# Side-chain changes in a minibinder against an AbiEii/AbiGii family toxin

A tryptophan in a loop just beyond a β-strand was the landmark of this binding site, on a bacterial nucleotidyl transferase of the AbiEii/AbiGii toxin family. Nearby lay a patch of nonpolar side chains and a second loop containing proline, valine and threonine. The binder was a helical protein of 69 residues.

Target sequence: MLKEISIKVNKILNSKKVDYFIIGRIAVACWGNPVTTLNMDIVISIKKGLEELLDEFAKVGFKFEKERTYKKLMDGKPAKLWYKEDFSIDLRIVRFTIDFESLSSAKKIKIWNNEWKIAAPEELIIYKLGSAKSRDWEDIKSILRNKTIKLDWDRMEYLAKTLQDEFEKNFLKKYEKLRNMRGNY

Starting binder: SLGRKKSDAENEEIIRELQDRVVAAKLRGASQEEVERVGAKALDELDELAEYNPQVFFNHRGILARIQF

Predicted structure:
Amino acid sequence: MLKEISIKVNKILNSKKVDYFIIGRIAVACWGNPVTTLNMDIVISIKKGLEELLDEFAKVGFKFEKERTYKKLMDGKPAKLWYKEDFSIDLRIVRFTIDFESLSSAKKIKIWNNEWKIAAPEELIIYKLGSAKSRDWEDIKSILRNKTIKLDWDRMEYLAKTLQDEFEKNFLKKYEKLRNMRGNY
Amino acid sequence: SLGRKKSDAENEEIIRELQDRVVAAKLRGASQEEVERVGAKALDELDELAEYNPQVFFNHRGILARIQF
Repeated sequence: MLKEISIKVNKILNSKKVDYFIIGRIAVACWGNPVTTLNMDIVISIKKGLEELLDEFAKVGFKFEKERTYKKLMDGKPAKLWYKEDFSIDLRIVRFTIDFESLSSAKKIKIWNNEWKIAAPEELIIYKLGSAKSRDWEDIKSILRNKTIKLDWDRMEYLAKTLQDEFEKNFLKKYEKLRNMRGNY
Repeated sequence: SLGRKKSDAENEEIIRELQDRVVAAKLRGASQEEVERVGAKALDELDELAEYNPQVFFNHRGILARIQF
């Protein structure tokens, strides 16, 4: 069921020339703890054809109100698309500097027989600093513990400084906490 | 066992064991061919788990990375 709908989603994204990356718990499962999810978080960059993209999702069985969804996306808000009762997509359009950096840095990862663009572990960590709940810190720690990846700490510092200026949030203080954890891993 | 619906905690524990199985083979000094054989079996078990627990589907990458590391 999820295997079949994920293949259709992959085909839509790749065939419609959509520049995208996946974040959220799927990205955590790739880089950190083996978390589970029935939700896919997709960030897209699309110049033309957003309505056609939404039509392709509806064609394969996703449920949403098209006009409301289109308006939310164009207003820079996330929109949820439902497949049956269980599976969902949270879709949003690139908006922040880190989103554009993620398009460039995203990793092409084979998951079973399909290739996916997954947010790089550096950007995933910085996205999680933005919300910084206790679960997000546990996810960050699980990525730091992953010996199969090598993190670019200079790039993470750059991202944190950029987001601090952009959001006027306490990103650099959170980044200092993160940097102090570096020697523990 | 793998052919039933499980809690999220149970699924995470099972997937950690699958990952650890691959790492343990490497630590024993097994050849890359043997590591790949152990890993292929672990991926088969993940696929079986996913039939009844679809929320684990994307954990393929974590196991594959350990095979290749």

Every structure and every effect on binding described here came from computation, not from experiment.

In the starting model, binder helix 1 ran along target residues N33 to T36, and helix 2 reached K3 and the landmark tryptophan, W112. Helix 3 lay between these target regions and touched both. Each step was compared with the parent, meaning the best design up to that point.

## Step 1: P54L

P54L, in binder helix 3, was predicted to disfavor binding strongly. The proline had rested against target L2 and L38, but the leucine variant could not be placed on the target with confidence. Leucine is also nonpolar, yet it projects farther and does not restrain the backbone, so proline's compact ring may have mattered for fit or helix geometry. The parent was kept.

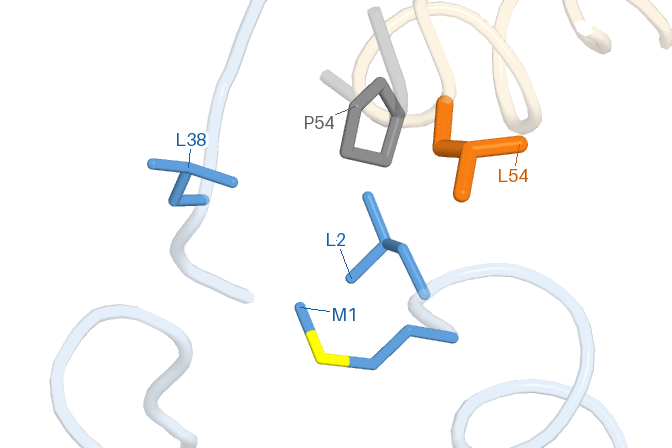
P54L beside target M1, L2 and L38, with the old side chain in gray, the new one in orange and target residues in blue. The close-ups each come from a single predicted structure, whose polar contacts are dashed; the text follows the consensus of the predictions, so the two can differ.

## Step 2: L64M

For L64M, the predicted call was better binding. The leucine, in helix 3, had only grazed target K110, and the methionine made no persistent contact, so direct interactions did not explain the gain. Elsewhere, binder D8 and E12 settled against target T36, and E12 gained a hydrogen bond to it, perhaps through a small shift in pose. This design became the parent.

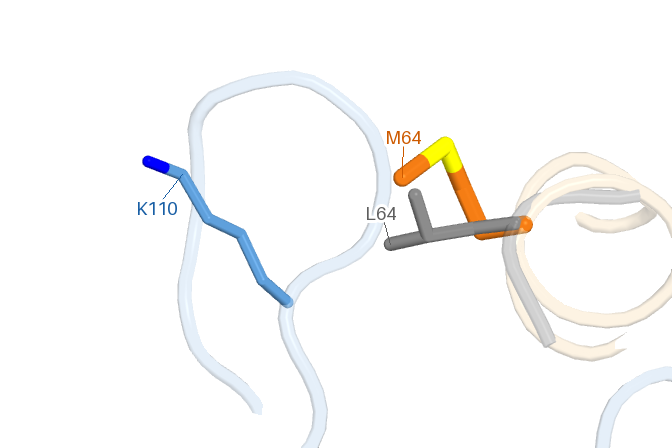
L64M near target K110.

## Step 3: R16Y and F57Y

With R16Y and F57Y introduced together, the expected result was much looser binding. In helix 1, R16 had hydrogen-bonded to target N33 and leaned on P34. In helix 3, F57 had nestled against target L2, K3 and W112, with a backbone hydrogen bond to W112.

The variant had no reliable binding mode. Replacing arginine's flexible chain with a ring could have disturbed the loop contacts, or the added hydroxyl at 57 could have crowded its neighbors. Neither change was tested alone, and both were discarded.

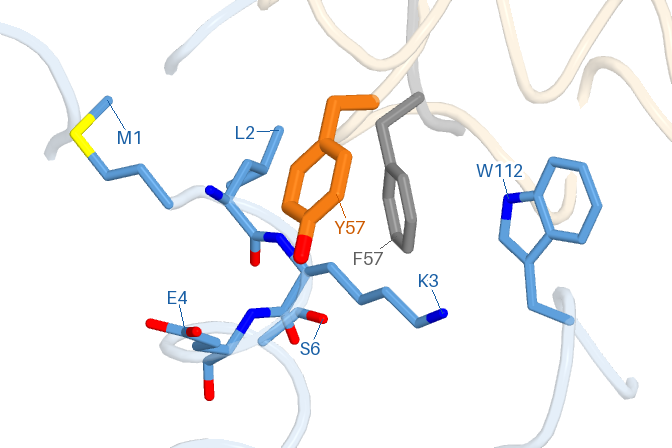
F57Y, laid onto the parent's pose, with target L2, K3 and W112 among the residues drawn.

## Step 4: D8L and E12Q

D8L and E12Q were evaluated together, and the computed call was strongly unfavorable. Both carboxylates, in helix 1, had touched and hydrogen-bonded to target T36. E12 had also formed a salt bridge with R25, bonded to the T36 backbone and lain against P34 and V35.

The variant's position on the target was uncertain. Glutamine cannot form a salt bridge and a leucine side chain cannot hydrogen-bond, so lost polar interactions were a plausible cause, though the two changes could not be separated. The parent stood.

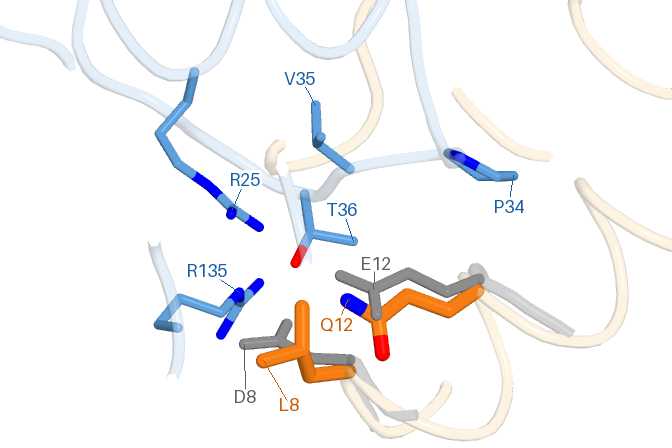
D8L and E12Q, laid onto the parent's pose, near target R25, P34, V35 and T36.

## Step 5: H60V

Adding H60V was predicted to make binding no different. The histidine, in helix 3, had touched target I111 and W112 and hydrogen-bonded to the W112 backbone. Valine lost the bond but kept the packing, suggesting that a small nonpolar group sufficed here. The change was not carried forward.

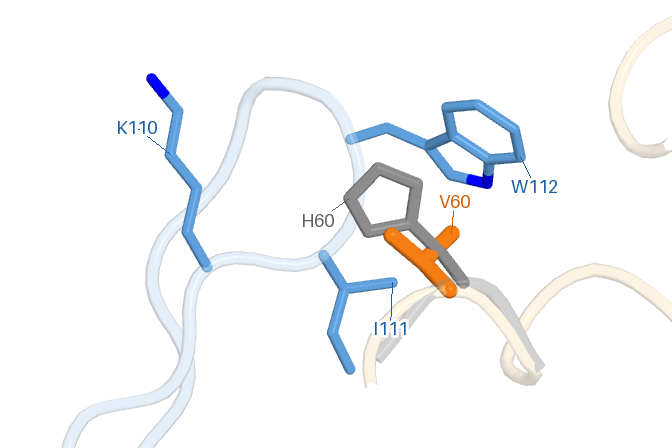
H60V beside target K110, I111 and W112.

## Step 6: L27E and R61F

L27E and R61F together were predicted to favor binding strongly. In helix 1, L27 had lacked any lasting contact, and the glutamate only brushed target K147. In helix 3, R61 had lain against target C30 and I109, whereas the phenylalanine sat among I26, C30, I111, W112, W116 and I118.

Binder Q68 also gained contact with target I109 and K110, while E12 let go of T36 and H60 of I111. An aromatic ring suits a nonpolar pocket better than a charged group that is costly to strip of water, but this step alone could not assign the credit. The double variant became the parent.

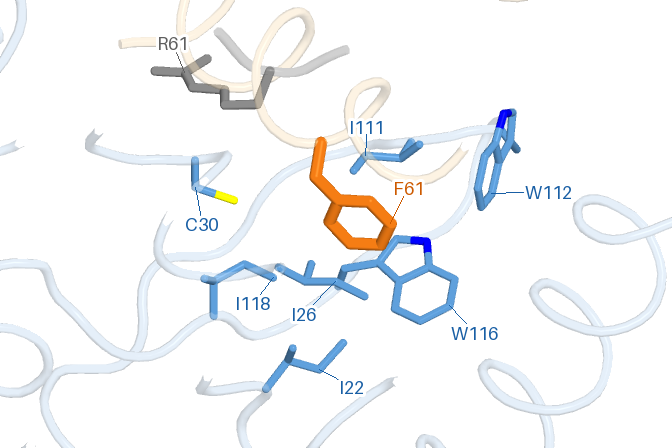
R61F among target I22, I26, C30, I111, W112, W116 and I118.

## Step 7: D8S

For D8S, the modelled call was no difference. By now the aspartate in helix 1 only skimmed target T36, and serine did the same. Its charge was apparently dispensable in this parent, which was kept.

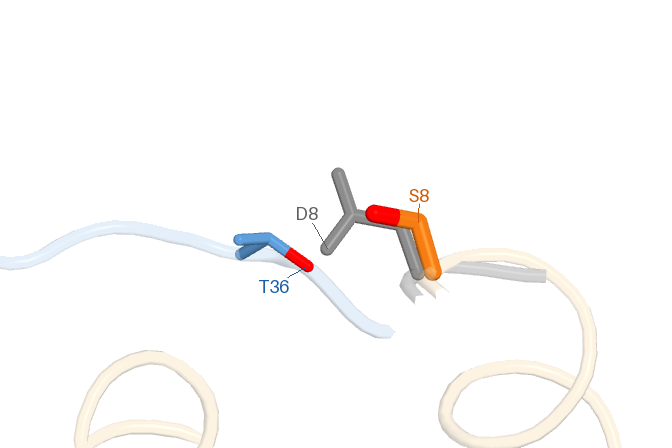
D8S near target T36.

## Step 8: Q55K

With Q55K introduced, the prediction was steady binding. Both glutamine and lysine, in helix 3, lay against target T36 and L38 and made a backbone-to-backbone hydrogen bond with T37. Such a bond does not involve the side chain, which probably helped make the swap tolerable. Q55 stayed.

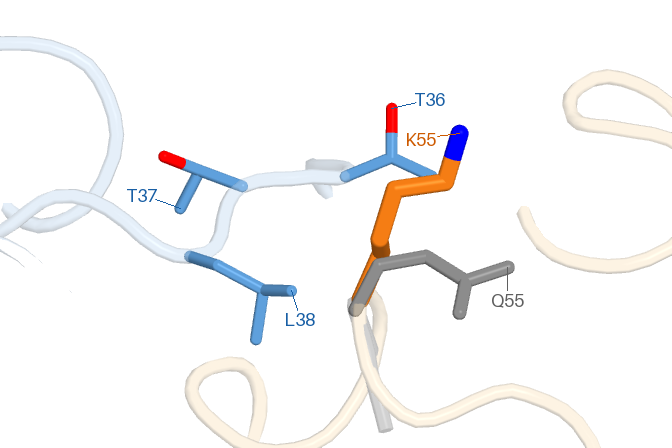
Q55K beside target T36, T37 and L38.

## Step 9: D47E

D47E was evaluated, and the predicted call was neutral. In the starting design, this helix 2 aspartate had formed a salt bridge with target K3, but in the parent it no longer held any contact. The longer glutamate did not restore one and was not adopted.

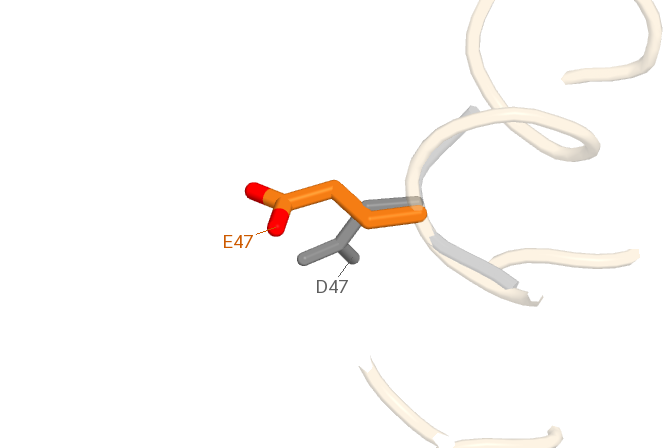
D47E, with no target residue close enough to be drawn.

## Step 10: F58H

Adding F58H was expected to leave binding about the same. The phenylalanine, in helix 3, had pressed against target I26, M40 and F87. Histidine kept I26 and F87, exchanged M40 for T37 and L38, and hydrogen-bonded to the N39 backbone.

Nearby, binder F61 gained target I22 but lost W112, and Q55 lost L38. The new polar contact may have offset the loss of a larger, greasier ring. F58 was retained.

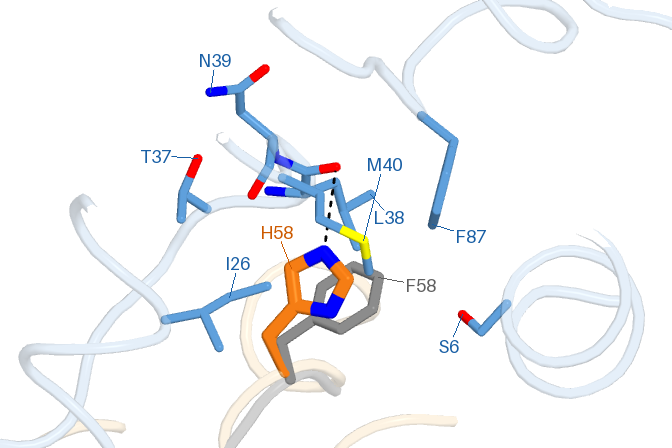
F58H among target I26, T37, L38, N39, M40 and F87.

## Step 11: M64I

M64I had a neutral predicted influence on binding. In this parent, the methionine had come to rest on target I111, and isoleucine did likewise, although binder Q68 lost touch with I109. The contact seemed to accept a branched chain as readily as a flexible one. The parent was unchanged.

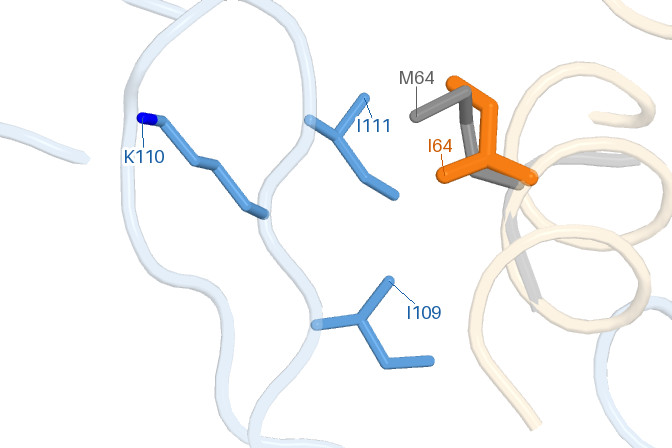
M64I beside target I109, K110 and I111.

## Step 12: R66L

For R66L, the computed call was no difference. The arginine, in helix 3, had hydrogen-bonded to the backbone of target A29, C30 and G32, where a helix ends. Leucine gave up those bonds and leaned on T148 instead. Hydrogen bonds that compete with water can yield little net benefit, which may explain the even trade. R66 stayed.

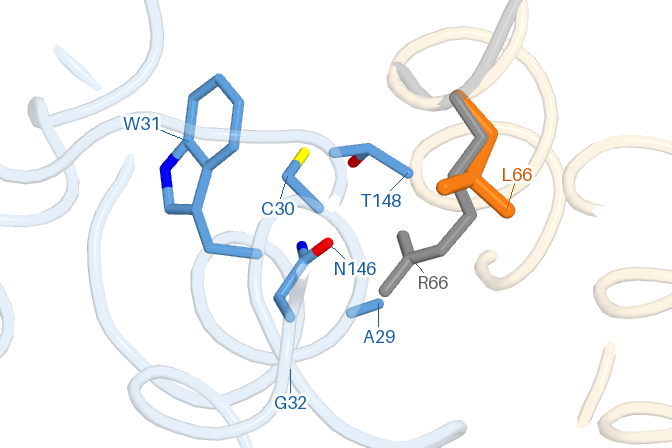
R66L near target A29, C30, G32 and T148.

## Step 13: F69I

With F69I introduced, binding was predicted to hold steady. The phenylalanine, in the binder's C-terminal tail, had covered target W31, K107 and I109. Isoleucine reached only W31, and binder Q55 lost L38. The ring's wider footprint apparently added little, but the change brought no gain and was dropped.

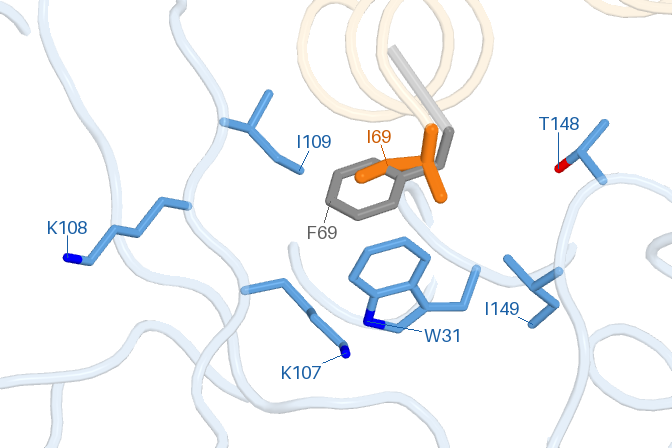
F69I near target W31, K107 and I109.

## Step 14: Q19M and M64F

Q19M and M64F were evaluated together, and the predicted call was neutral. In helix 1, Q19 had lightly brushed target A29, G32 and P34, while methionine made firmer contact with P34. F64 kept the contact with target I111 and added W112, but binder N59 stopped resting on V35. The added nonpolar contact brought no net advantage, and neither change was kept.

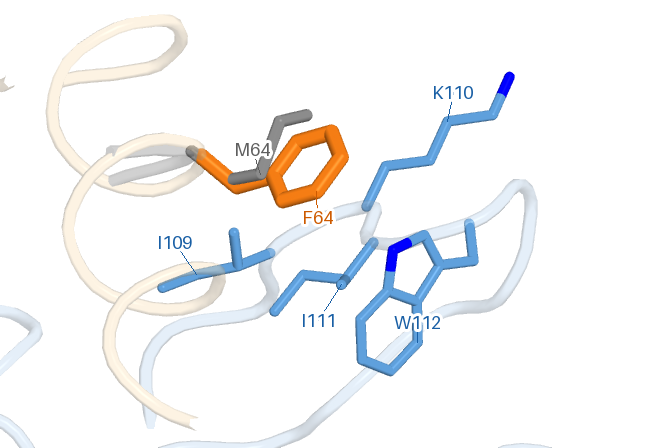
M64F beside target I109, K110, I111 and W112.

## Step 15: F58Y

Adding F58Y was predicted to make binding no different. Tyrosine preserved the contacts with target I26, M40 and F87, added T37 and hydrogen-bonded to S6, while binder Q55 lost L38. As with histidine, this site seemed able to accommodate a polar group on a ring without rewarding it. F58 remained.

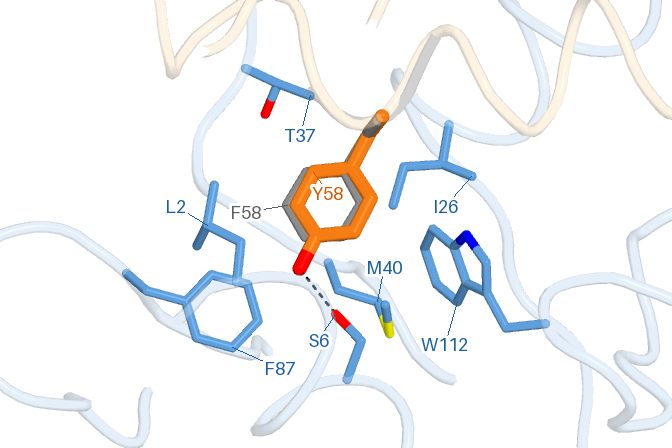
F58Y among target S6, I26, T37, M40 and F87.

## Step 16: E27K

E27K had a neutral modelled influence on binding. The glutamate's faint contact with target K147 disappeared, and lysine found no partner. Tolerance of a charge reversal suggested that attraction to K147 had contributed little in step 6. The parent was kept.

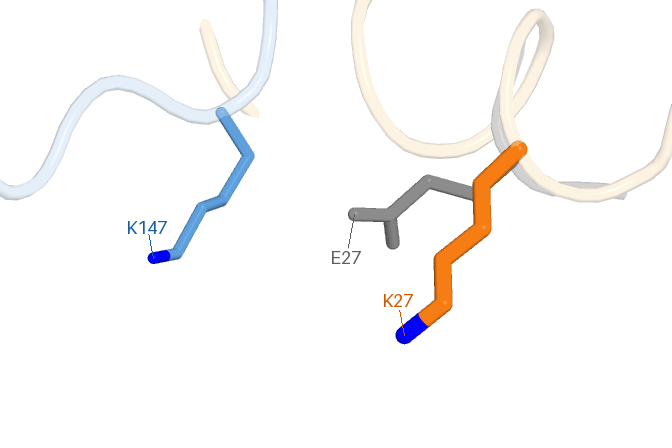
E27K near target K147.

## Step 17: F58Y and F61R

For F58Y with F61R, the predicted call was much worse binding. Y58 touched target I26, L38 and M40, losing F87. R61 kept I111 and W116 but lost the phenylalanine's contacts with I26, C30, W112 and I118. Binder Q68 also left target K110, while D8 gained a hydrogen bond to T36.

Because F58Y alone had been neutral, the comparison pointed to F61R, probably because a charged chain filled the nonpolar pocket poorly. It also supported R61F as the main source of the gain in step 6. Both changes were discarded.

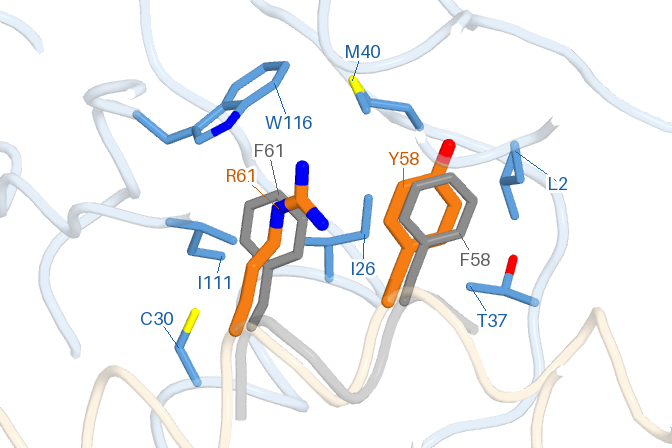
F58Y and F61R among target I26, C30, M40, I111 and W116.

## The resulting design

The best design was that of step 6, carrying L27E, R61F and L64M. It was predicted to bind far better than the starting binder, with a confidently modelled interface.

Final binder: SLGRKKSDAENEEIIRELQDRVVAAKERGASQEEVERVGAKALDELDELAEYNPQVFFNHFGIMARIQF

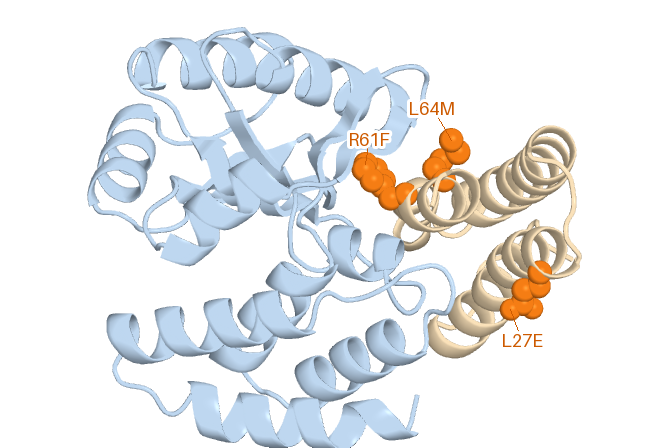
The whole final complex, with the target in pale blue, the binder in pale orange and the side chains that differ from the start as orange spheres.

## What the target wanted from a binder

The predictions favored an interface carried by helix 3, above all by phenylalanine at binder position 61, in the pocket formed by target I26, C30, I111, W112, W116 and I118. Beside it, binder F57 lay against target L2, K3 and W112, and position 58 accepted phenylalanine, tyrosine or histidine against target I26 and its neighbors. Methionine was preferred to leucine at 64, where isoleucine later served equally well. Binder E12, I15, R16, Q55 and N59 held the target loop from P34 to L38.

The substitutions tried singly at binder positions 8, 27, 47, 55, 60, 66 and 69 made little predicted difference, and new hydrogen bonds from 58 earned nothing. The predictions argued against arginine at 61, leucine in place of P54, and the pairs R16Y with F57Y and D8L with E12Q. They most clearly favored filling the nonpolar pocket with an aromatic ring while preserving the residues that seated the binder around it.